# Substitutions in a nanobody against a bacterial JAB1/MPN/MOV34 protein

The target is a bacterial JAB1/MPN/MOV34 metalloenzyme domain-containing protein.

Target sequence: MPATKELTLTQQIWDEISRHAAEAFPEECCGVILDHGKALEVRRCSNIQNTLHALDPETYRRTATTAYAMDPKELEAILQDAESRGTRIKAFYHSHPDHEAYFSEEDKAFATPFGEPTFPESIQIVISIYGRIVRRTLAFAWSDDKKDFVEIPLRKS

Starting nanobody, numbered sequentially along its chain: DVQLVESGGGLVQAGGSLGLSCAASGTVLYPYGVGWYRQAPGKQREMVATSAIFGKIKYADSAKGRFTISRDNAKNTVYLQMNSLKPEDTAVYYCNYAILPTTGERIDYWGQGTQVTVSS

Structure prediction before any mutation:
């Protein structure tokens, strides 16, 4: 039977991703949570959306206030580090400044570049933040049955 | 402005090998994925191999164990090594770069194609 998916974060992890969102406000933040078996680790990633917008504003029409793009060199380094240590990618997170927590069609497209999730076991976390105050954080996971991302329970431990 | 140029196609006898390359010219700011597709006469274009950003490689069943996709990010180039070629591999081979602009609509760039012909 497939396991019921839920995500539990310690207070330390909650505080770190919330602090990242507050520090980046009013821009979107992004990053990765690694699972070392006994502990989770937050790896912040730079949002290069403003750089993309500046270089090609017609293709990348939004700025970092309404979009994110993880720095590919930083993400590659995080993934290589995780692979070398046998560590799992537990989750990806990003923030929505002045908007609600939802997993947009753009977010889904990034996660499923060829019709299937690149990281099918990884959780997607969206942090809603208004005025540097986190209002809501939601988690989403891929459902093979629905061929779509679905909201899952998010718990503090 | 992104242009893709495939090379390495040609005529090869069954059982032989052929290496394809695809060089991207122009600026590819944030590649999302790369791939090789092929189209035989009278058939629809089909996936041969894809490589998502940062990792997952997928092969068509017909290519598994014989074909290898790879990339050289410094040269902005994607490769397809084809071994143990069969006449049914005869097709025009296209490379694909995909980007995902922040508007959410995927943009695919395609090369002009390179002919691979495998004789008996």
């Amino acid at each position: 039977m497939p396991a019921t998916k839920e995500l539990t974060l310690t207070q330390q992890i909650w505080d770190e991703i919330s602090r990242h969102a507050a520090e980046a406000f009013p821009e979107e933040c992004c990053g990765v949570i690694l699972d070392h078996g006994k502990a989770l680790e937050v790896r912040r990633c730079s949002n290069i959306q403003n750089t993309l917008h500046a270089l090609d504003p017609e293709t990348y029409r939004r700025t970092a206030t309404t979009a994110y793009a993880m720095d590919p060199k930083e993400l590659e380094a995080i993934l290589q580090d995780a692979e070398s240590r046998g560590t799992r990618i537990k989750a990806f997170y990003h923030s929505h400044p002045d908007h609600e927590a939802y997993f947009s069609e753009e977010d889904k497209a990034f996660a499923t570049p060829f019709g299937e999730p690149t990281f099918p076991e990884s959780i997607q976390i969206v942090i809603s933040i208004y005025g540097r105050i986190v209002r809501r954080t939601l988690a989403f996971a891929w459902s093979d049955d629905k061929k779509d991302f679905v909201e899952i329970p998010l718990r503090k431990s | 402005d992104v242009q893709l140029v495939e090379s390495g196609g040609g005529l090869v006898q069954a059982g032989g090998s052929l290496g394809l390359s695809c060089a991207a010219s122009g600026t590819v700011l944030y590649p999302y994925g790369v791939g090789w597709y092929r189209q035989a006469p009278g058939k629809q274009r089909e996936m041969v191999a894809t490589s998502a950003i940062f990792g997952k490689i997928k092969y068509a069943d017909s290519a598994k164990g014989r074909f290898t996709i790879s990339r050289d990010n410094a040269k902005n180039t994607v490769y397809l090594q084809m071994n143990s070629l069969k006449p049914e591999d005869t097709a025009v081979y296209y490379c694909n770069y995909a980007i995902l602009p922040t508007t959410g609509e995927r943009i695919d760039y395609w090369g002009q194609g390179t002919q691979v012909t495998v004789s008996s």

All structures and binding effects described here are predicted by computation, not measured experimentally.

## T102D

Binder T102, in CDR3, lies against target R62 and hydrogen-bonds to its backbone. Replacing it with aspartate improves predicted binding, and T102D enters the working design.

D102 forms a salt bridge with target R62, touches Y60, and hydrogen-bonds to Q49 and the backbone of T59, R61 and R62. A carboxylate suits this arginine-bearing loop and may explain the advantage over threonine, though that does not make the charge necessary.

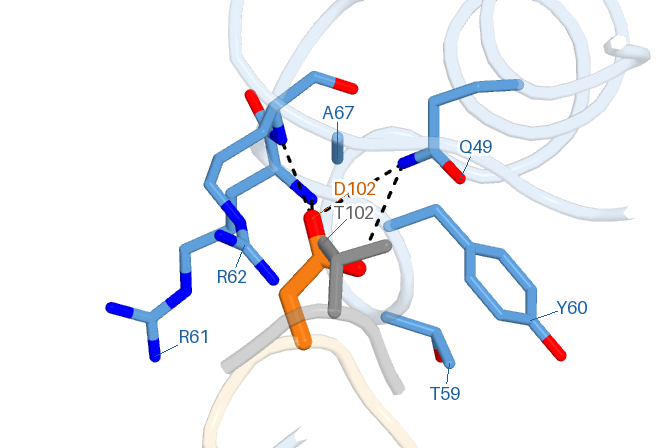
T102D beside target Q49, T59, Y60, R61 and R62, with the old side chain in gray, the new one in orange and target residues in blue. Each close-up shows one of several predicted models, with close polar atoms joined by dashes; some don't hold up in repeat predictions, and the text doesn't count them.

## L100K

Lysine replaces binder L100, a CDR3 residue resting on target A109 and F110. Predicted binding is essentially unchanged, and leucine stays.

K100 loses target A109 but still reaches F110, so the hydrocarbon stem of lysine may partly stand in for leucine.

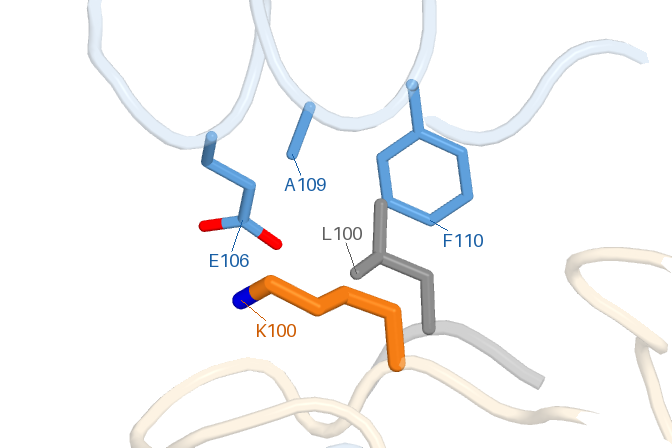
L100K with target E106, A109 and F110.

## Y32N+D102T

Binder Y32, in CDR1, contacts target A109, F110 and P113 and hydrogen-bonds to the A109 backbone. It becomes asparagine, while binder D102, the partner of target Q49 and R62, reverts to threonine. The variant ranks worse and is set aside.

N32 touches only target F110, and T102 only R62, without the salt bridge or hydrogen bonds. Undoing the earlier gain probably contributes, so the effect of Y32N itself is unclear.

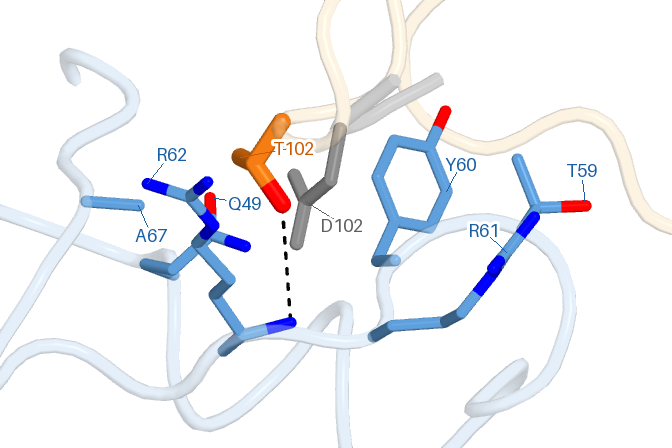
D102T with target Q49, T59, Y60, R61 and R62.

## F54W

Binder F54, in CDR2, sits among target M70, L75, F110 and F119. With tryptophan in its place, the design ranks about the same, and phenylalanine is retained.

W54 keeps these neighbours except M70. The larger ring appears to fit, but finds no new partner.

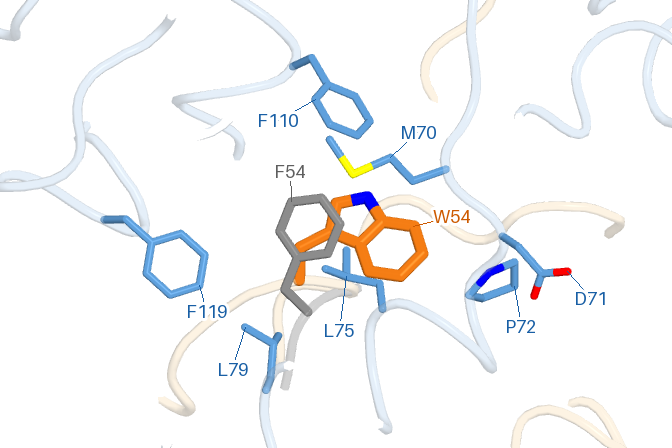
F54W among target M70, L75, F110 and F119.

## Y30H

Histidine replaces binder Y30, a CDR1 residue that touches target I48, L52, A69, M70, P72 and F110 and hydrogen-bonds to the M70 backbone. Predicted binding is reduced, so tyrosine remains.

H30 preserves that hydrogen bond and most neighbours, but no longer nestles against target M70, and binder D102 loses its bond to target Q49. The shorter, more polar side chain probably fills this largely hydrophobic site less well.

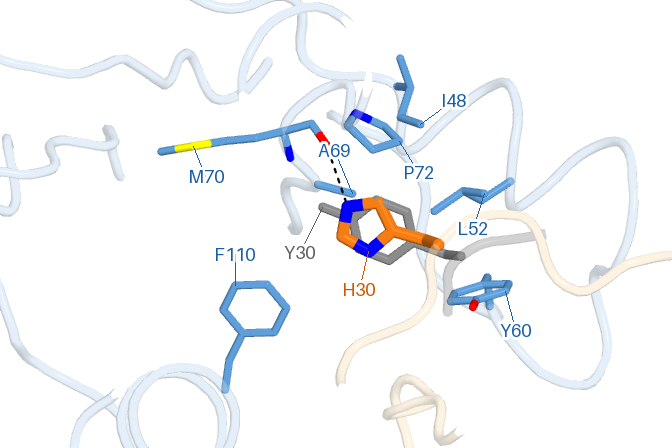
Y30H among target I48, L52, A69, M70, P72 and F110.

## Y30N+L100K

Asparagine replaces binder Y30 in the site around target L52 and M70, and lysine replaces binder L100 beside target A109 and F110. The pair is predicted to impair binding and is not kept.

N30 reaches only target L52, losing the backbone hydrogen bond, while K100 touches only F110. Because L100K alone is neutral in this background, the likelier cause is that asparagine is too short to span the site.

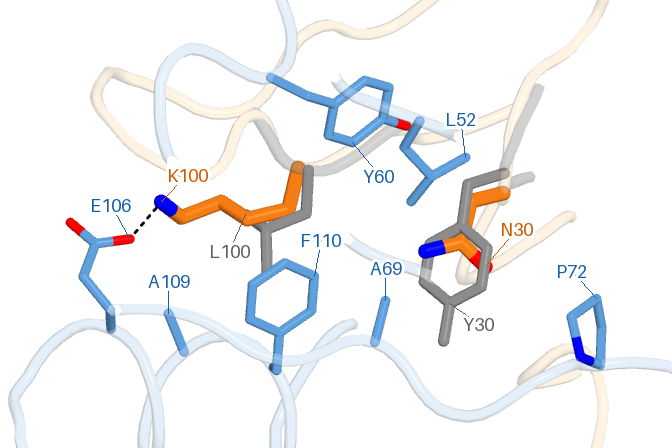
Y30N+L100K with target L52, A69, P72, A109 and F110.

## A52D

Binder A52, in CDR2, only grazes target P113, F114 and T118. The aspartate variant ranks better and becomes the working design, now carrying A52D+T102D.

D52 settles against target P113 and F114 and hydrogen-bonds to T118. Nearby, binder I53 gains target F110, and binder F54 gains target F92 and P113, although CDR1 loses some contacts. Aspartate plausibly bridges a gap left by alanine and helps seat CDR2.

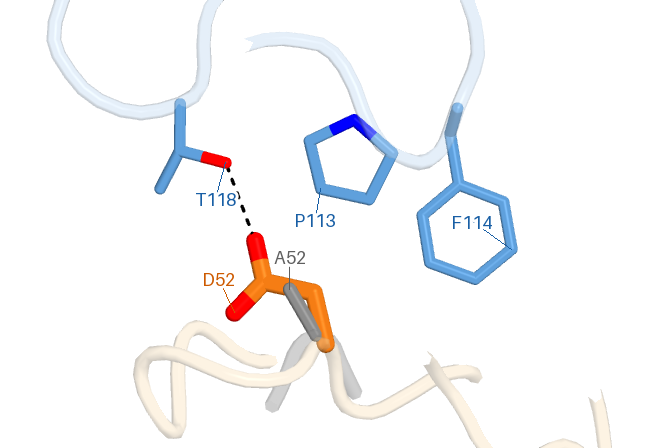
A52D with target P113, F114 and T118.

## Y30R

Binder Y30, now touching target I48, L52, A69, M70 and P72, is exchanged for arginine. Predicted binding is about the same, and the working design keeps tyrosine.

R30 retains target L52, A69 and P72 and the hydrogen bond to the M70 backbone. Set beside histidine and asparagine, this suggests that a long side chain with a hydrogen-bonding tip matters more here than aromaticity.

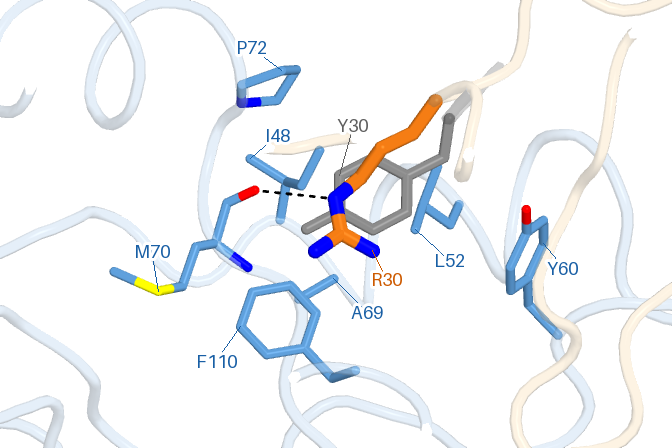
Y30R among target I48, L52, A69, M70 and P72.

## F54W in the A52D background

Tryptophan again replaces binder F54, whose neighbours are now target L75, L79, F92, F110, P113, T118 and F119. Here the variant ranks worse, and F54 stays.

W54 gains a hydrogen bond to the target F110 backbone but loses L79. With CDR2 more closely seated, there may be less room for the larger ring, which would explain why a previously neutral substitution now carries a cost.

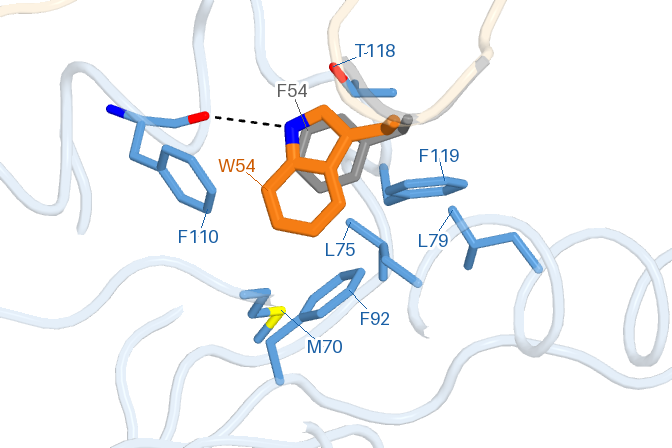
F54W among target L75, L79, F92, F110, T118 and F119.

## I99G+G104F

In CDR3, glycine replaces binder I99, which skims target T59 and Y60, and phenylalanine replaces binder G104, which skims target E106 and A109. Together they reduce predicted binding, and neither is adopted.

G99 has no persistent target contact, while F104 meets target E105 and E106. The contacts do not clearly explain the result. Glycine might loosen the loop, or the nonpolar ring might be a poor neighbour for glutamates.

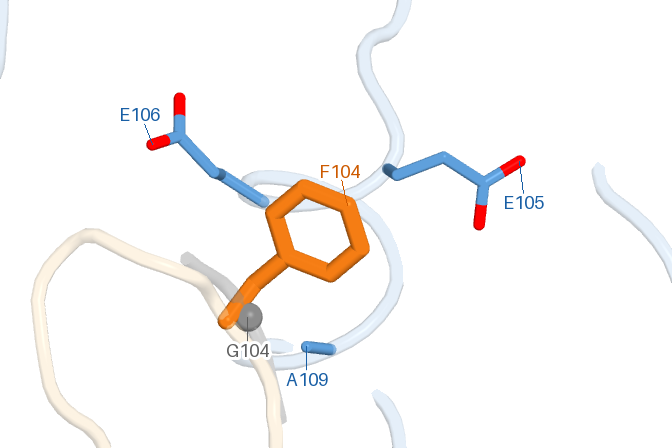
G104F with target E105, E106 and A109.

## L100I

Binder L100, against target A109 and F110, becomes its isomer isoleucine. The ranking is effectively unchanged, so leucine is carried forward.

I100 keeps only target A109. Elsewhere, binder L29 gains target Y60 and binder Y32 trades target P113 for F110, while binder Y32 and D102 lose hydrogen bonding to target A109 and Q49, respectively. These shifts may roughly cancel.

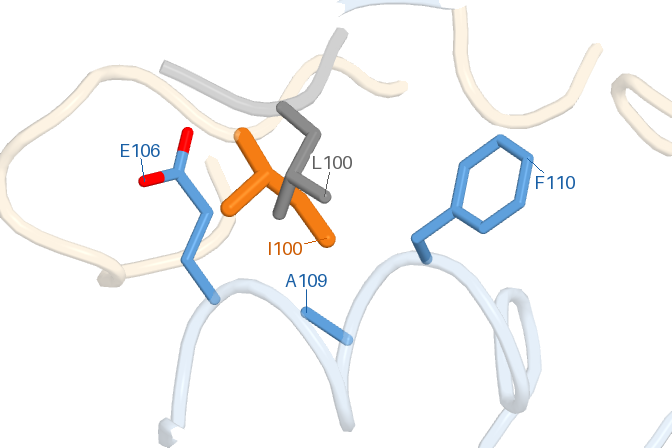
L100I with target E106, A109 and F110.

## P31I+Y32L

In CDR1, isoleucine replaces binder P31, which has no lasting target contact. Leucine replaces binder Y32, which touches target A109 and P113 and hydrogen-bonds to the A109 backbone. Predicted binding is improved, and both substitutions join the working design.

I31 likewise finds no regular partner. L32 gives up the hydrogen bond and lies against target F110 and P113, while binder L29 and Y30 regain target Y60, and Y30 also regains target F110. Leucine may fit this hydrophobic patch better, or removing proline may let the loop settle, but neither substitution is tested alone.

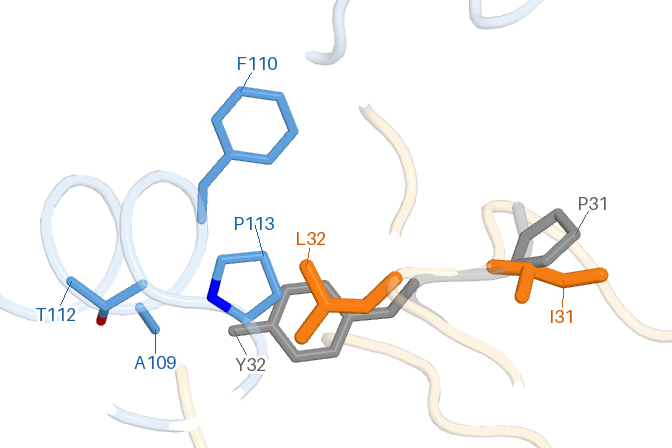
P31I+Y32L with target A109, F110, T112 and P113.

## Y30R+L32A

Arginine replaces binder Y30 in its broad site around target L52, M70 and P72, and alanine replaces binder L32 on target F110 and P113. The variant ranks far worse and is discarded.

R30 keeps only target Y60 and A69, losing the M70 hydrogen bond, and A32 merely brushes target P113 and F114. Binder L29 also loses target L55. Arginine is tolerated in the earlier loop containing P31 and Y32, so the loss may stem from the small alanine, a poorer fit of arginine in the altered loop, or both.

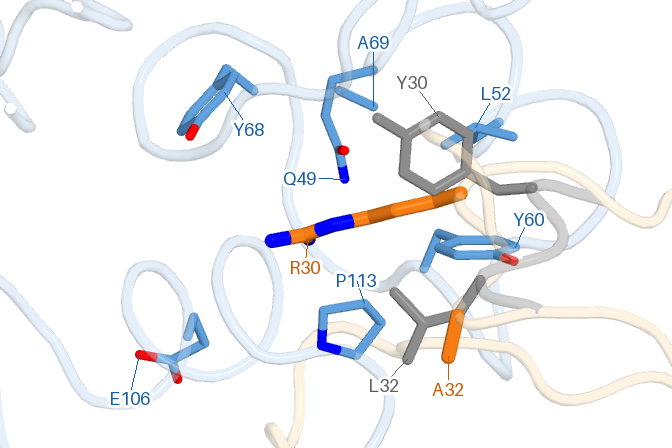
Y30R+L32A with target L52, Y60, A69 and P113.

## I53D

Binder I53, in CDR2, leans on target F110. Aspartate at this position is predicted to impair binding, and isoleucine is kept.

D53 touches target F110 and P113, but binder F54 loses target P113 and binder R106 loses target F114. Unlike its neighbour D52, this carboxylate finds no hydrogen-bond partner on the target, so shielding it from water is probably costly.

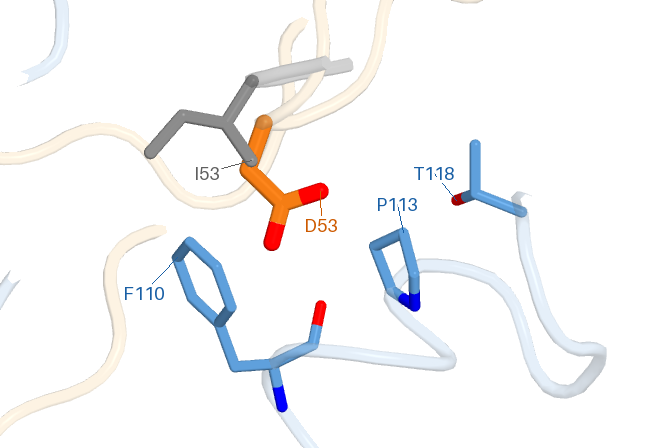
I53D with target F110, P113 and T118.

## D102F

Phenylalanine replaces binder D102, which forms the salt bridge with target R62 and hydrogen bonds to Q49 and the R61 and R62 backbone. Predicted binding is roughly unchanged, and aspartate stays.

F102 makes only glancing contact with target T59, R62 and E106, while binder Y30 gains a backbone hydrogen bond to target Y60. The contacts do not readily explain why losing the polar network costs so little, but that network appears dispensable.

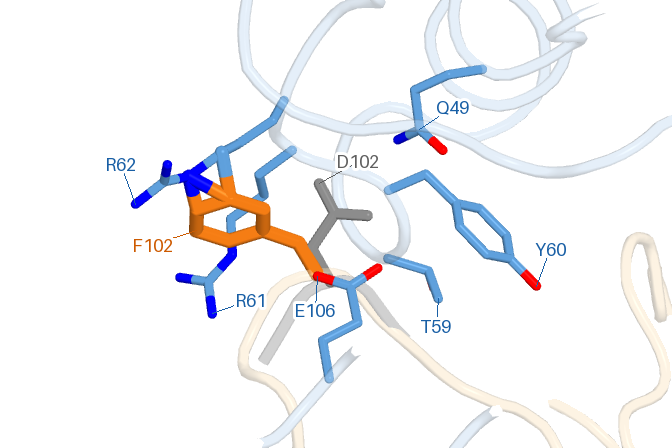
D102F with target Q49, T59, R61, R62 and E106.

## The design carrying P31I+Y32L+A52D+T102D

The best design overall ranks far better than the starting nanobody, and its interface is predicted with confidence.

Final sequence: DVQLVESGGGLVQAGGSLGLSCAASGTVLYILGVGWYRQAPGKQREMVATSDIFGKIKYADSAKGRFTISRDNAKNTVYLQMNSLKPEDTAVYYCNYAILPDTGERIDYWGQGTQVTVSS

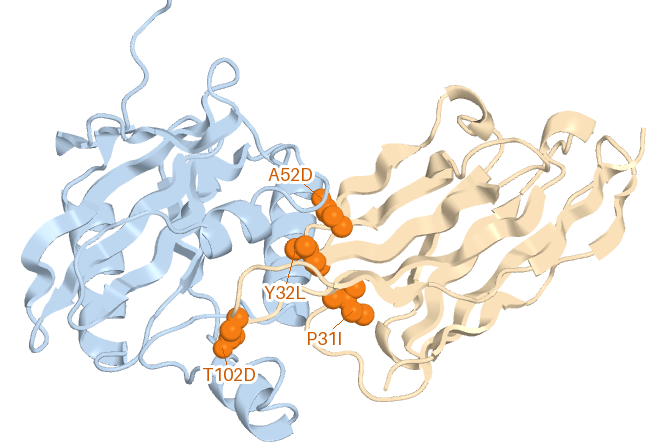
The final complex, with the target in pale blue, the binder in pale orange and the side chains of P31I+Y32L+A52D+T102D as orange spheres.

## What the target wants from a binder

The predictions favor hydrophobic coverage around target F110 by CDR1 and CDR2, supported by well-placed hydrogen bonds. In CDR1, binder position 30 calls for a long side chain that spans target L52, A69 and P72 and bonds to the M70 backbone. Tyrosine does this, and arginine matches it in one background. Leucine at binder position 32, against target F110 and P113, is favored together with isoleucine at 31.

In CDR2, the preferred binder residues are aspartate at 52, bonded to target T118, nonpolar isoleucine at 53, and phenylalanine at 54 among target L75, L79, F92 and F119. CDR3 is more permissive at some positions: 100 accepts leucine, isoleucine or lysine, and at 102 aspartate outranks threonine, although phenylalanine does about as well as aspartate.

The predictions argue against shorter polar residues at binder position 30, an unpartnered negative charge at 53, and tryptophan at 54 once D52 is present. They also disfavor the combinations Y32N+D102T, I99G+G104F and, most strongly, Y30R+L32A.